User: What does BolA, a cell division protein from Gammaproteobacteria, offer a nanobody as a binding site?

Target: MQANELQQVLESKLTDCQVIVNGDDGRHFEVIAIGEVFATLSPVKKQQHVYSGLNELISSGAVHAVQIRTYTPEQWKDAEKLRVG

Starting nanobody: QVQLQESGGGLVQAGGSLRLSCTTSGRTSSINQLSWFRQAPGEEREFVGAILVEVGIPYYADSVKGRFTISRDNAKNTFYLQMNSLKTEDTAVYYCAALVTGVFTIDAEDMSYWGQGTQVTVSS

The two are predicted to dock like this:
């Protein structure tokens, strides 16, 4: 599965977030979810929110590995600076 | 520094049920993911299911979804695979595996620690 395909699927499922997906090998992905929803969620619930969009893709084997990072839009402004490239 | 031991394998008729156990020991607090894999003769290890330890959400391969259930008993450091409605194609050696990194994965080559496996044989 290509990173841009995964991004489109996750954005359709996580309508409260902007989603950025990185991954060159079609198997291992970094998923960045950005949304105000994360301002009020515990660390566990932030992960649960994003994983809820991945369940079917993991079950089918379309997604093999994923690392999830979550940000509020305000947090993303700071984190984006450190990821220049 | 993590040891895994499977138990509960055996012979069962198609349509039957079996429960596998995986006891964890050592630095169990470092475990991020506990997984079941299986390997039939001449085949690669196939992902069966996993649970993210911190999150508590189980994931299943499509081939077993609705028939297999993963659960944990934290007090006993034990991880279970309940297998219902067993089919002959479920025949395999079943392995418990642990991942200590913060990445979720269904790939066998990414696992950090493995058990020795337990044989499950489903007869028609």

Advisor: The site spans a helical face (V44, Q47, Q48, Y51, N55, I58, S59), a strand (A65, V66, Q67) and loops (R27, H28, V63, H64). Numbering is sequential along each chain, with no antibody scheme. All structures and binding outcomes here are computed, not measured.

The nanobody's CDR2 lies against the helical face. In CDR3, F104 and I106 form backbone hydrogen bonds with target V66 and H64, while D107, E109 and D110 meet the target's loops. This starting design is the current lead until another outranks it.

User: What happens with L52->I/I106->H in the nanobody?

Advisor: The design ranks lower. In the current lead, L52 rests on target Y51 and I106 on target H64. The variant has no reliable predicted placement, so its contacts are unknown and neither swap can be singled out.

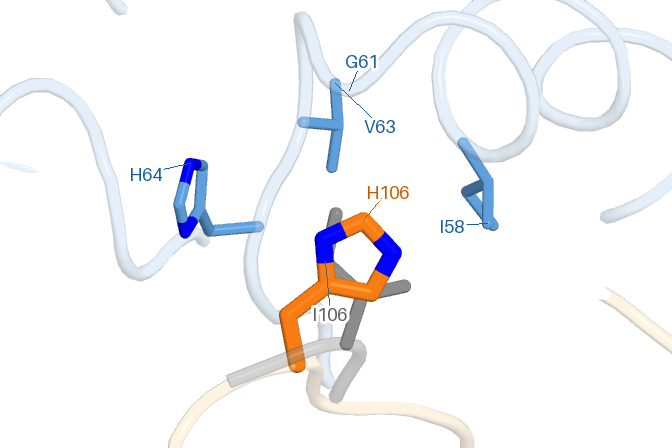
I106->H is shown near target I58, V63 and H64, with the old side chain gray, the new one orange and target residues blue. These views use one predicted model apiece and draw its polar contacts as dashes; the description keeps to bonds found in a majority of the models.

User: And V103->I/I106->G?

Advisor: Computed binding goes down. V103 originally touches target Q67, and the new arrangement is uncertain. Glycine removes the side chain that lies against target H64 and makes the backbone more flexible, which may loosen CDR3.

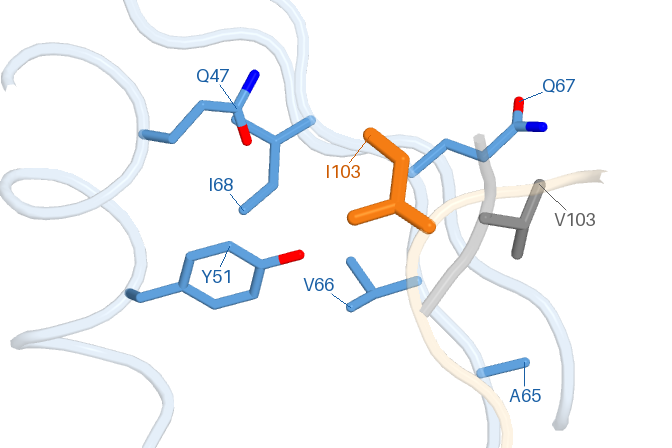
V103->I appears with target Y51, V66 and Q67.

User: What does V55->L do?

Advisor: It is predicted to be harmless, ranking about level with the current lead. Valine only grazes target V44, Q47 and Q48, whereas the longer leucine settles against V44, Q47 and Y51. The added contact brings no clear gain, and valine stays.

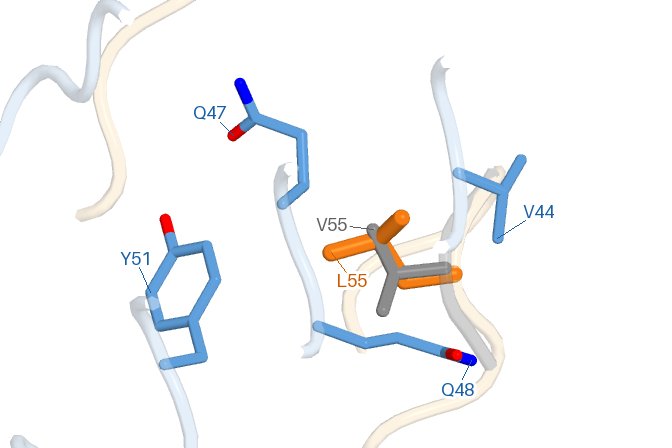
V55->L is shown among target V44, Q47, Q48 and Y51.

User: How about L52->G/V55->L?

Advisor: This pair ranks lower, and its position on the target is unclear. Since V55->L alone is neutral, glycine is the likely cause: it removes the hydrophobic side chain that covers target Y51.

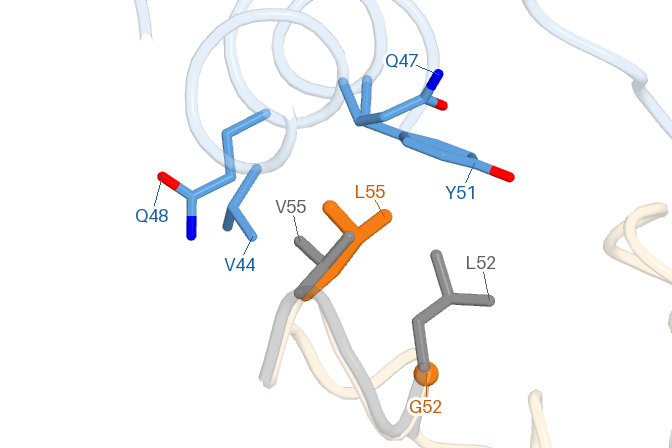
L52->G/V55->L appears beside target V44, Q47, Q48 and Y51.

User: What about V53->L/T101->K?

Advisor: Computed binding is essentially unchanged. Neither position keeps a lasting contact with the target before or after, which may explain why added bulk and charge are tolerated. Neither swap is kept.

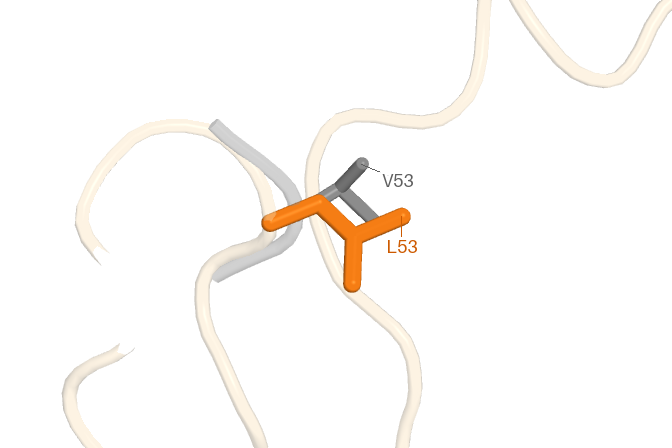
V53->L is shown with no target residue near enough to draw.

User: How does Y59->R/T105->V fare?

Advisor: It is predicted to be harmful. Y59 spreads across target Y51, N55 and I58, and T105 sits on target A65. The variant cannot be placed with confidence, but a flexible, charged arginine may replace that aromatic surface poorly. Valine also removes a hydroxyl.

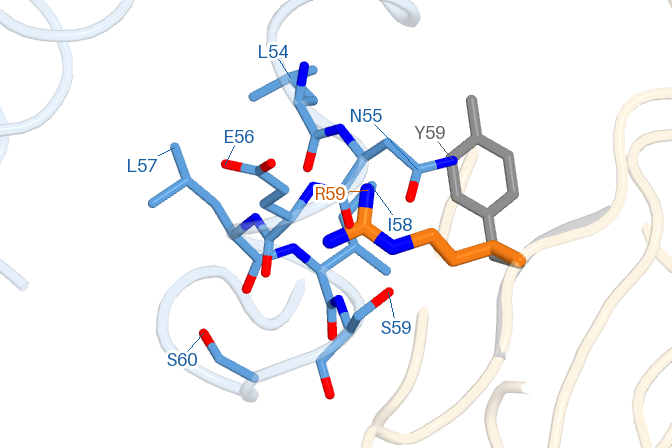
Y59->R is overlaid on the earlier design's pose, near target N55, I58 and S59.

User: And V103->M/T105->S?

Advisor: This design ranks higher and becomes the current lead. Position 103 trades valine's contact with target Q67 for methionine's with target H28. S105 keeps the contact with target A65 and adds a hydrogen bond to the backbone of target H64. Methionine's reach, serine's small polar side chain, or both could account for the gain.

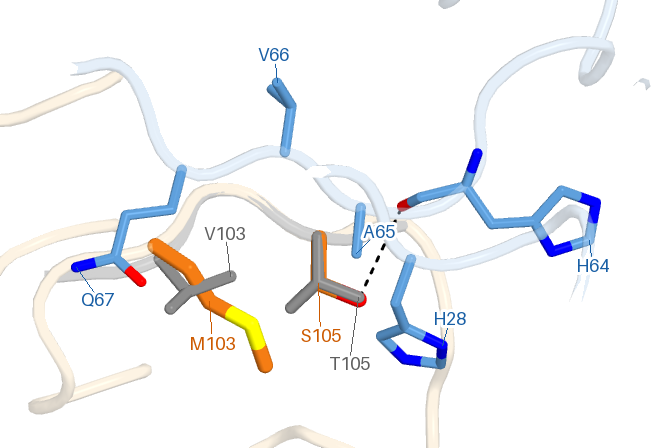
V103->M/T105->S is shown with target H28, H64, A65 and Q67.

User: From there, what does D110->S do?

Advisor: Computed binding goes down. Aspartate hydrogen-bonds to target H28, while serine holds no stable contact. As the only swap, it suggests that the carboxylate's reach or charge matters here.

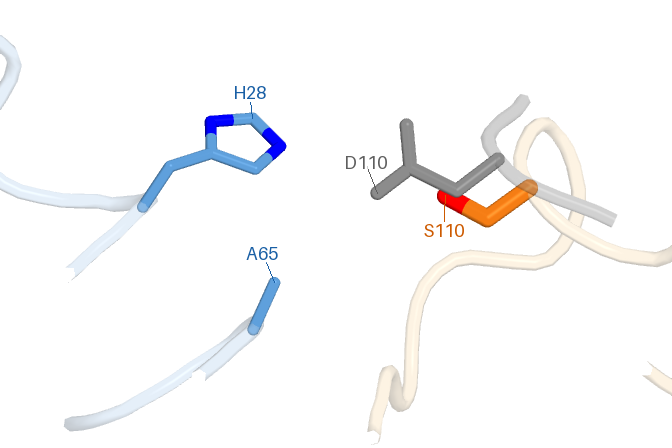
D110->S appears near target H28 and A65.

User: What happens with G102->K/D107->Y?

Advisor: The design ranks far higher, and both swaps enter the current lead. D107 has a salt bridge to target R27 and a hydrogen bond to target H64. Tyrosine gives up the salt bridge, still bonds to H64, and lies against target R27, H28, H64 and A65. An aromatic ring plausibly suits the flat faces of arginine and histidine.

K102 only brushes target Q67 and I68, much as glycine brushes Q67, so tyrosine looks the likelier contributor, though it is not isolated. Elsewhere, binder Y59 shifts from packing to hydrogen bonding with target N55, binder K65 bonds to the backbone of target S59, and binder I57 leaves target Q48.

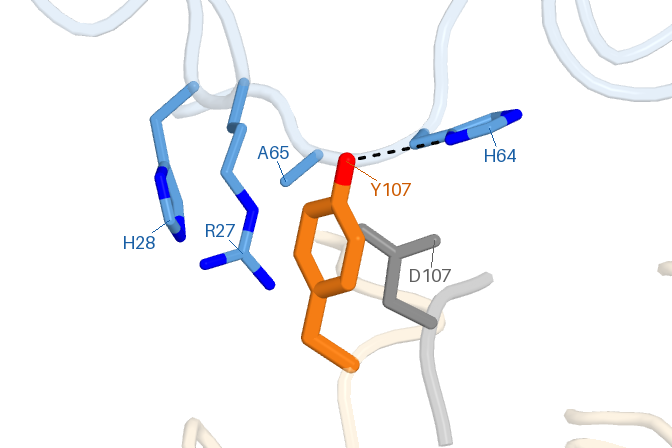
D107->Y is shown among target R27, H28, H64 and A65.

User: What about S105->W?

Advisor: It is predicted to be very harmful. Serine fits against target A65, and with tryptophan no dependable binding arrangement emerges. There is probably too little room beside the strand for a double ring.

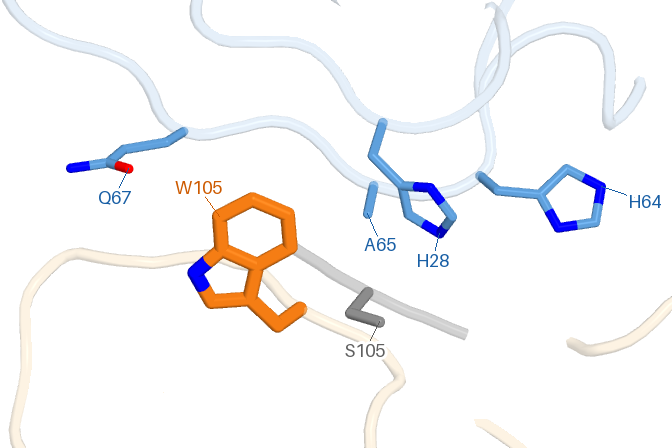
S105->W appears with target H28, H64, A65 and Q67.

User: And F104->M/S105->I?

Advisor: Computed binding goes down sharply. Methionine retains phenylalanine's contacts with target Y51, I58 and V66, including the backbone bond, but loses target H64. Isoleucine still touches target A65, while binder Y59 and K65 lose their hydrogen bonds. The missing ring at 104 or crowding at 105 could be disturbing the fit.

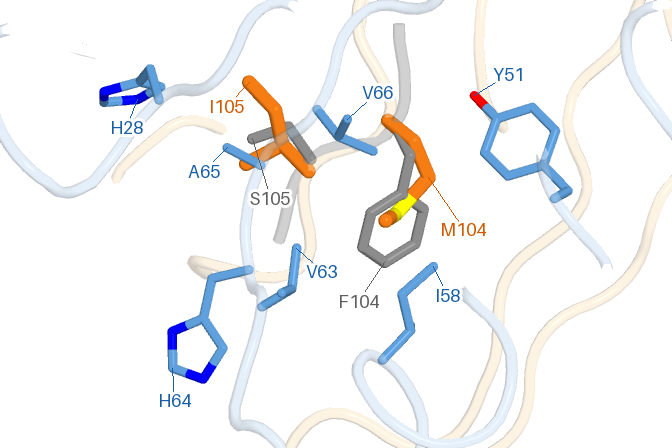
F104->M/S105->I is shown with target Y51, I58, H64, A65 and V66.

User: How does I106->S/D110->Y compare?

Advisor: It ranks far lower. Position 106 loses both its packing and its backbone bond with target H64, and serine turns to target I58 instead. Y110 keeps the hydrogen bond to target H28 and adds contact with target H64 and A65. Those additions may not make up for the broken backbone pairing, or the bulky tyrosine may itself displace the loop.

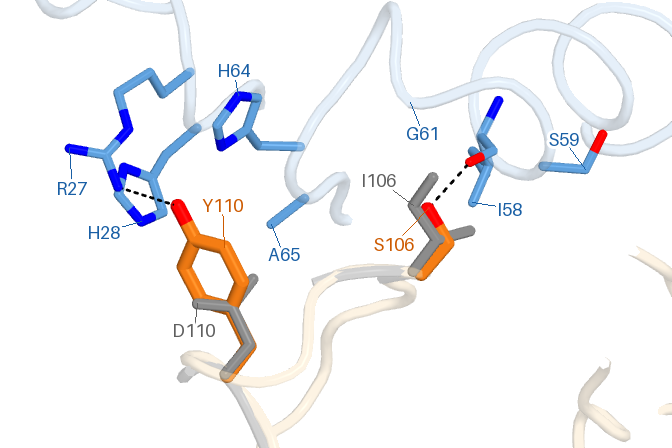
I106->S/D110->Y appears near target H28, I58 and H64, with the old binder overlaid on the new pose.

User: What about S105->T/I106->Y?

Advisor: The pair is predicted to be harmful. Threonine stays on target A65, and Y106 preserves the target H64 contacts while adding a bond to the backbone of target I58. However, binder F104 stops packing against target H64 and V66, and binder Y107 loses its hydrogen bond. The larger residue at 106 seems to gain contacts at its neighbors' expense.

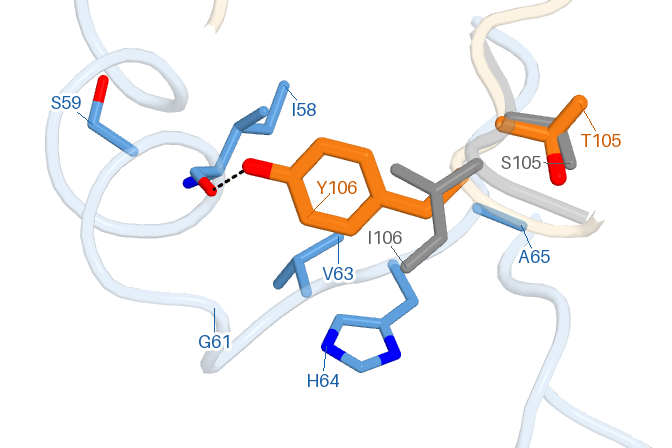
S105->T/I106->Y is shown beside target I58, H64 and A65.

User: And I57->Q/D110->Y?

Advisor: This design ranks far lower. In the current lead, I57 only skims target Y51 and N55, while D110 bonds to target H28. The variant's contacts are too uncertain to read. Both designs containing Y110 fare poorly, casting suspicion on it, but each includes another swap.

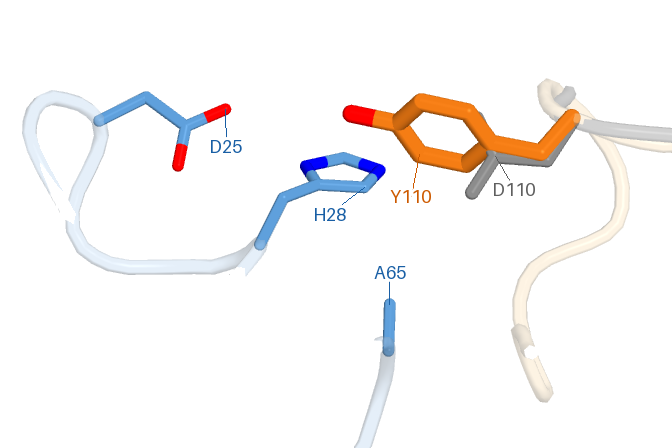
D110->Y is overlaid on the earlier design's pose, near target D25, H28 and A65.

User: What does K102->D/Y107->D do?

Advisor: Computed binding goes down steeply. D107 recovers the salt bridge to target R27, and D102 gains a backbone hydrogen bond with target Q67, yet the tyrosine's packing against target R27, H28 and A65 disappears. This patch appears to favor broad coverage over charge pairing, although the charge reversal at 102 may contribute.

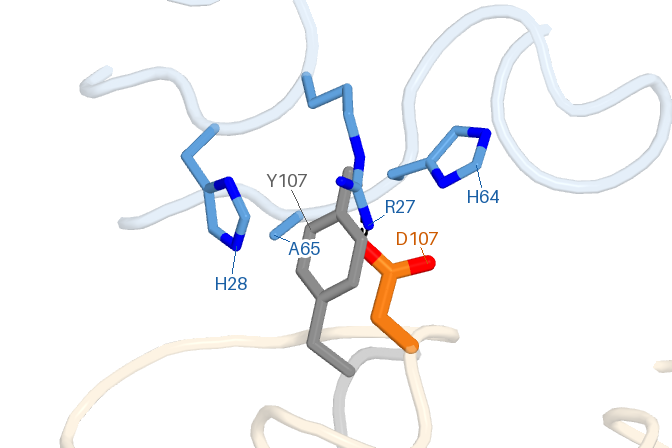
Y107->D is shown among target R27, H28, H64 and A65.

User: And Y107->D/E109->D?

Advisor: It too ranks far lower, even with K102 in place. Position 107 again exchanges ring packing for a salt bridge. Meanwhile, position 109 loses its own salt bridge to target R27, presumably because aspartate is one carbon shorter than glutamate. Either loss could matter.

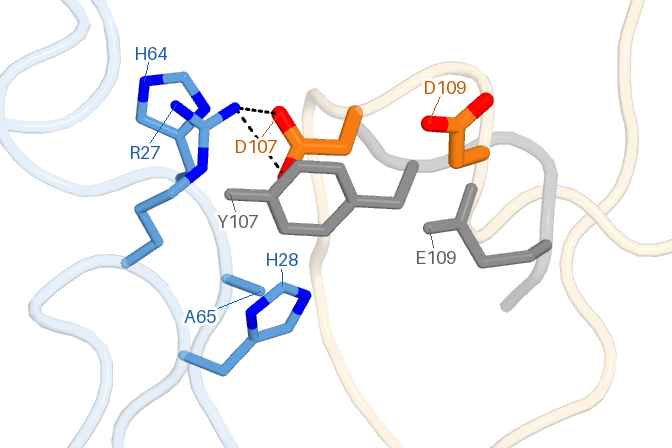
Y107->D/E109->D appears with target R27, H28, H64 and A65.

User: What happens with P58->I in the nanobody's CDR2?

Advisor: It is predicted to be helpful and joins the current lead. Neither proline nor isoleucine makes sustained contact with the target, so direct contacts do not explain the gain. The adjacent binder I57 now rests on target Y51, suggesting that removing proline's backbone constraint lets CDR2 settle differently.

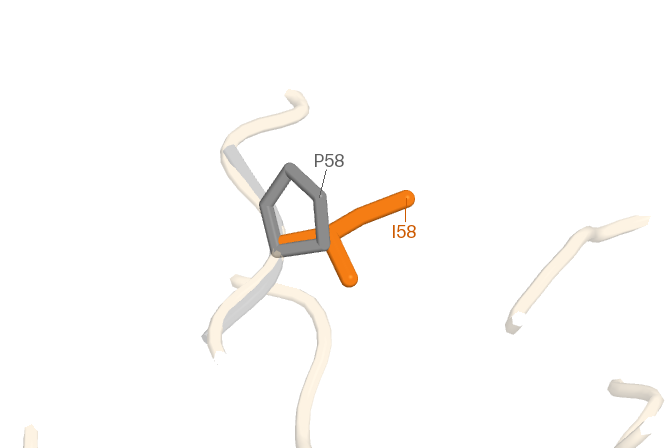
P58->I is shown with no target residue within drawing range.

User: How about S105->F/E109->L?

Advisor: Computed binding goes down a long way, and the complex has no trustworthy predicted geometry. Phenylalanine may crowd the spot where serine meets target A65, as tryptophan seems to. Leucine also cannot form glutamate's salt bridge to target R27.

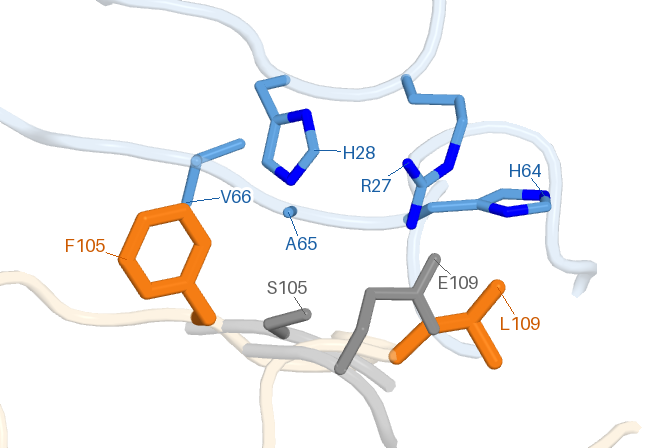
S105->F/E109->L appears near target R27, H28, H64 and A65.

User: And S105->T alone?

Advisor: It ranks about the same, so serine stays. Both residues touch target A65, and the extra methyl group is evidently tolerated. This hints that methionine drives the gain from V103->M/T105->S and tyrosine the loss from S105->T/I106->Y, although the surrounding sequences differ.

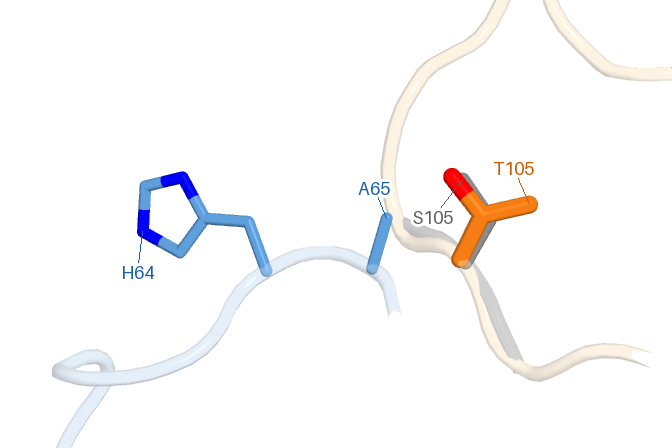
S105->T is shown beside target H64 and A65.

User: Which design comes out best overall?

Advisor: The one carrying P58->I/G102->K/V103->M/T105->S/D107->Y. It ranks far higher than the start, and its interface is predicted with confidence.

Its sequence: QVQLQESGGGLVQAGGSLRLSCTTSGRTSSINQLSWFRQAPGEEREFVGAILVEVGIIYYADSVKGRFTISRDNAKNTFYLQMNSLKTEDTAVYYCAALVTKMFSIYAEDMSYWGQGTQVTVSS

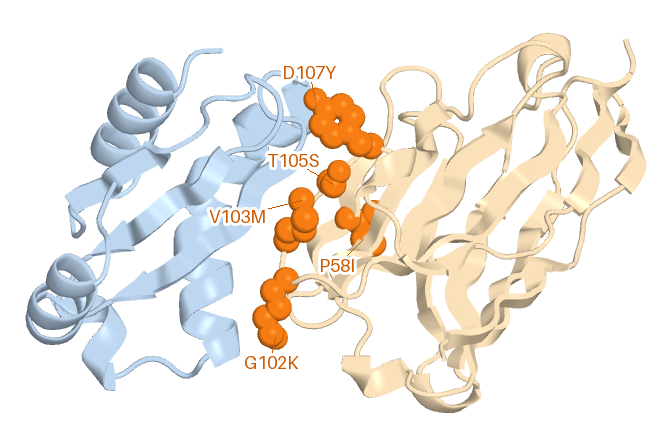
The whole final complex shows the target in pale blue, the binder in pale orange and the side chains that differ from the start as orange spheres.

User: What does this target want from a binder?

Advisor: The predictions favor a CDR3 that pairs its backbone with target V66 and H64, using aromatic F104 and aliphatic I106. Between them, position 105 suits a small serine or threonine against target A65. Methionine is favored at 103, where it lies on target Q67 in the final design. At the target's loops, the preferred combination is Y107 covering R27, H28 and H64, with acidic E109 reaching target R27 and D110 bonding to target H28.

On the helical face, they favor hydrophobic L52 and I57 against target Y51, and Y59 against target N55 and I58. Isoleucine ranks above proline at binder position 58, probably through an indirect effect.

They argue against large side chains at 105 and serine at 110. Designs that replace binder L52, Y59, F104, I106, Y107 or E109 also rank lower, though that evidence comes from paired swaps. An added contact or salt bridge does not reliably raise computed binding, especially when existing packing is lost along the way.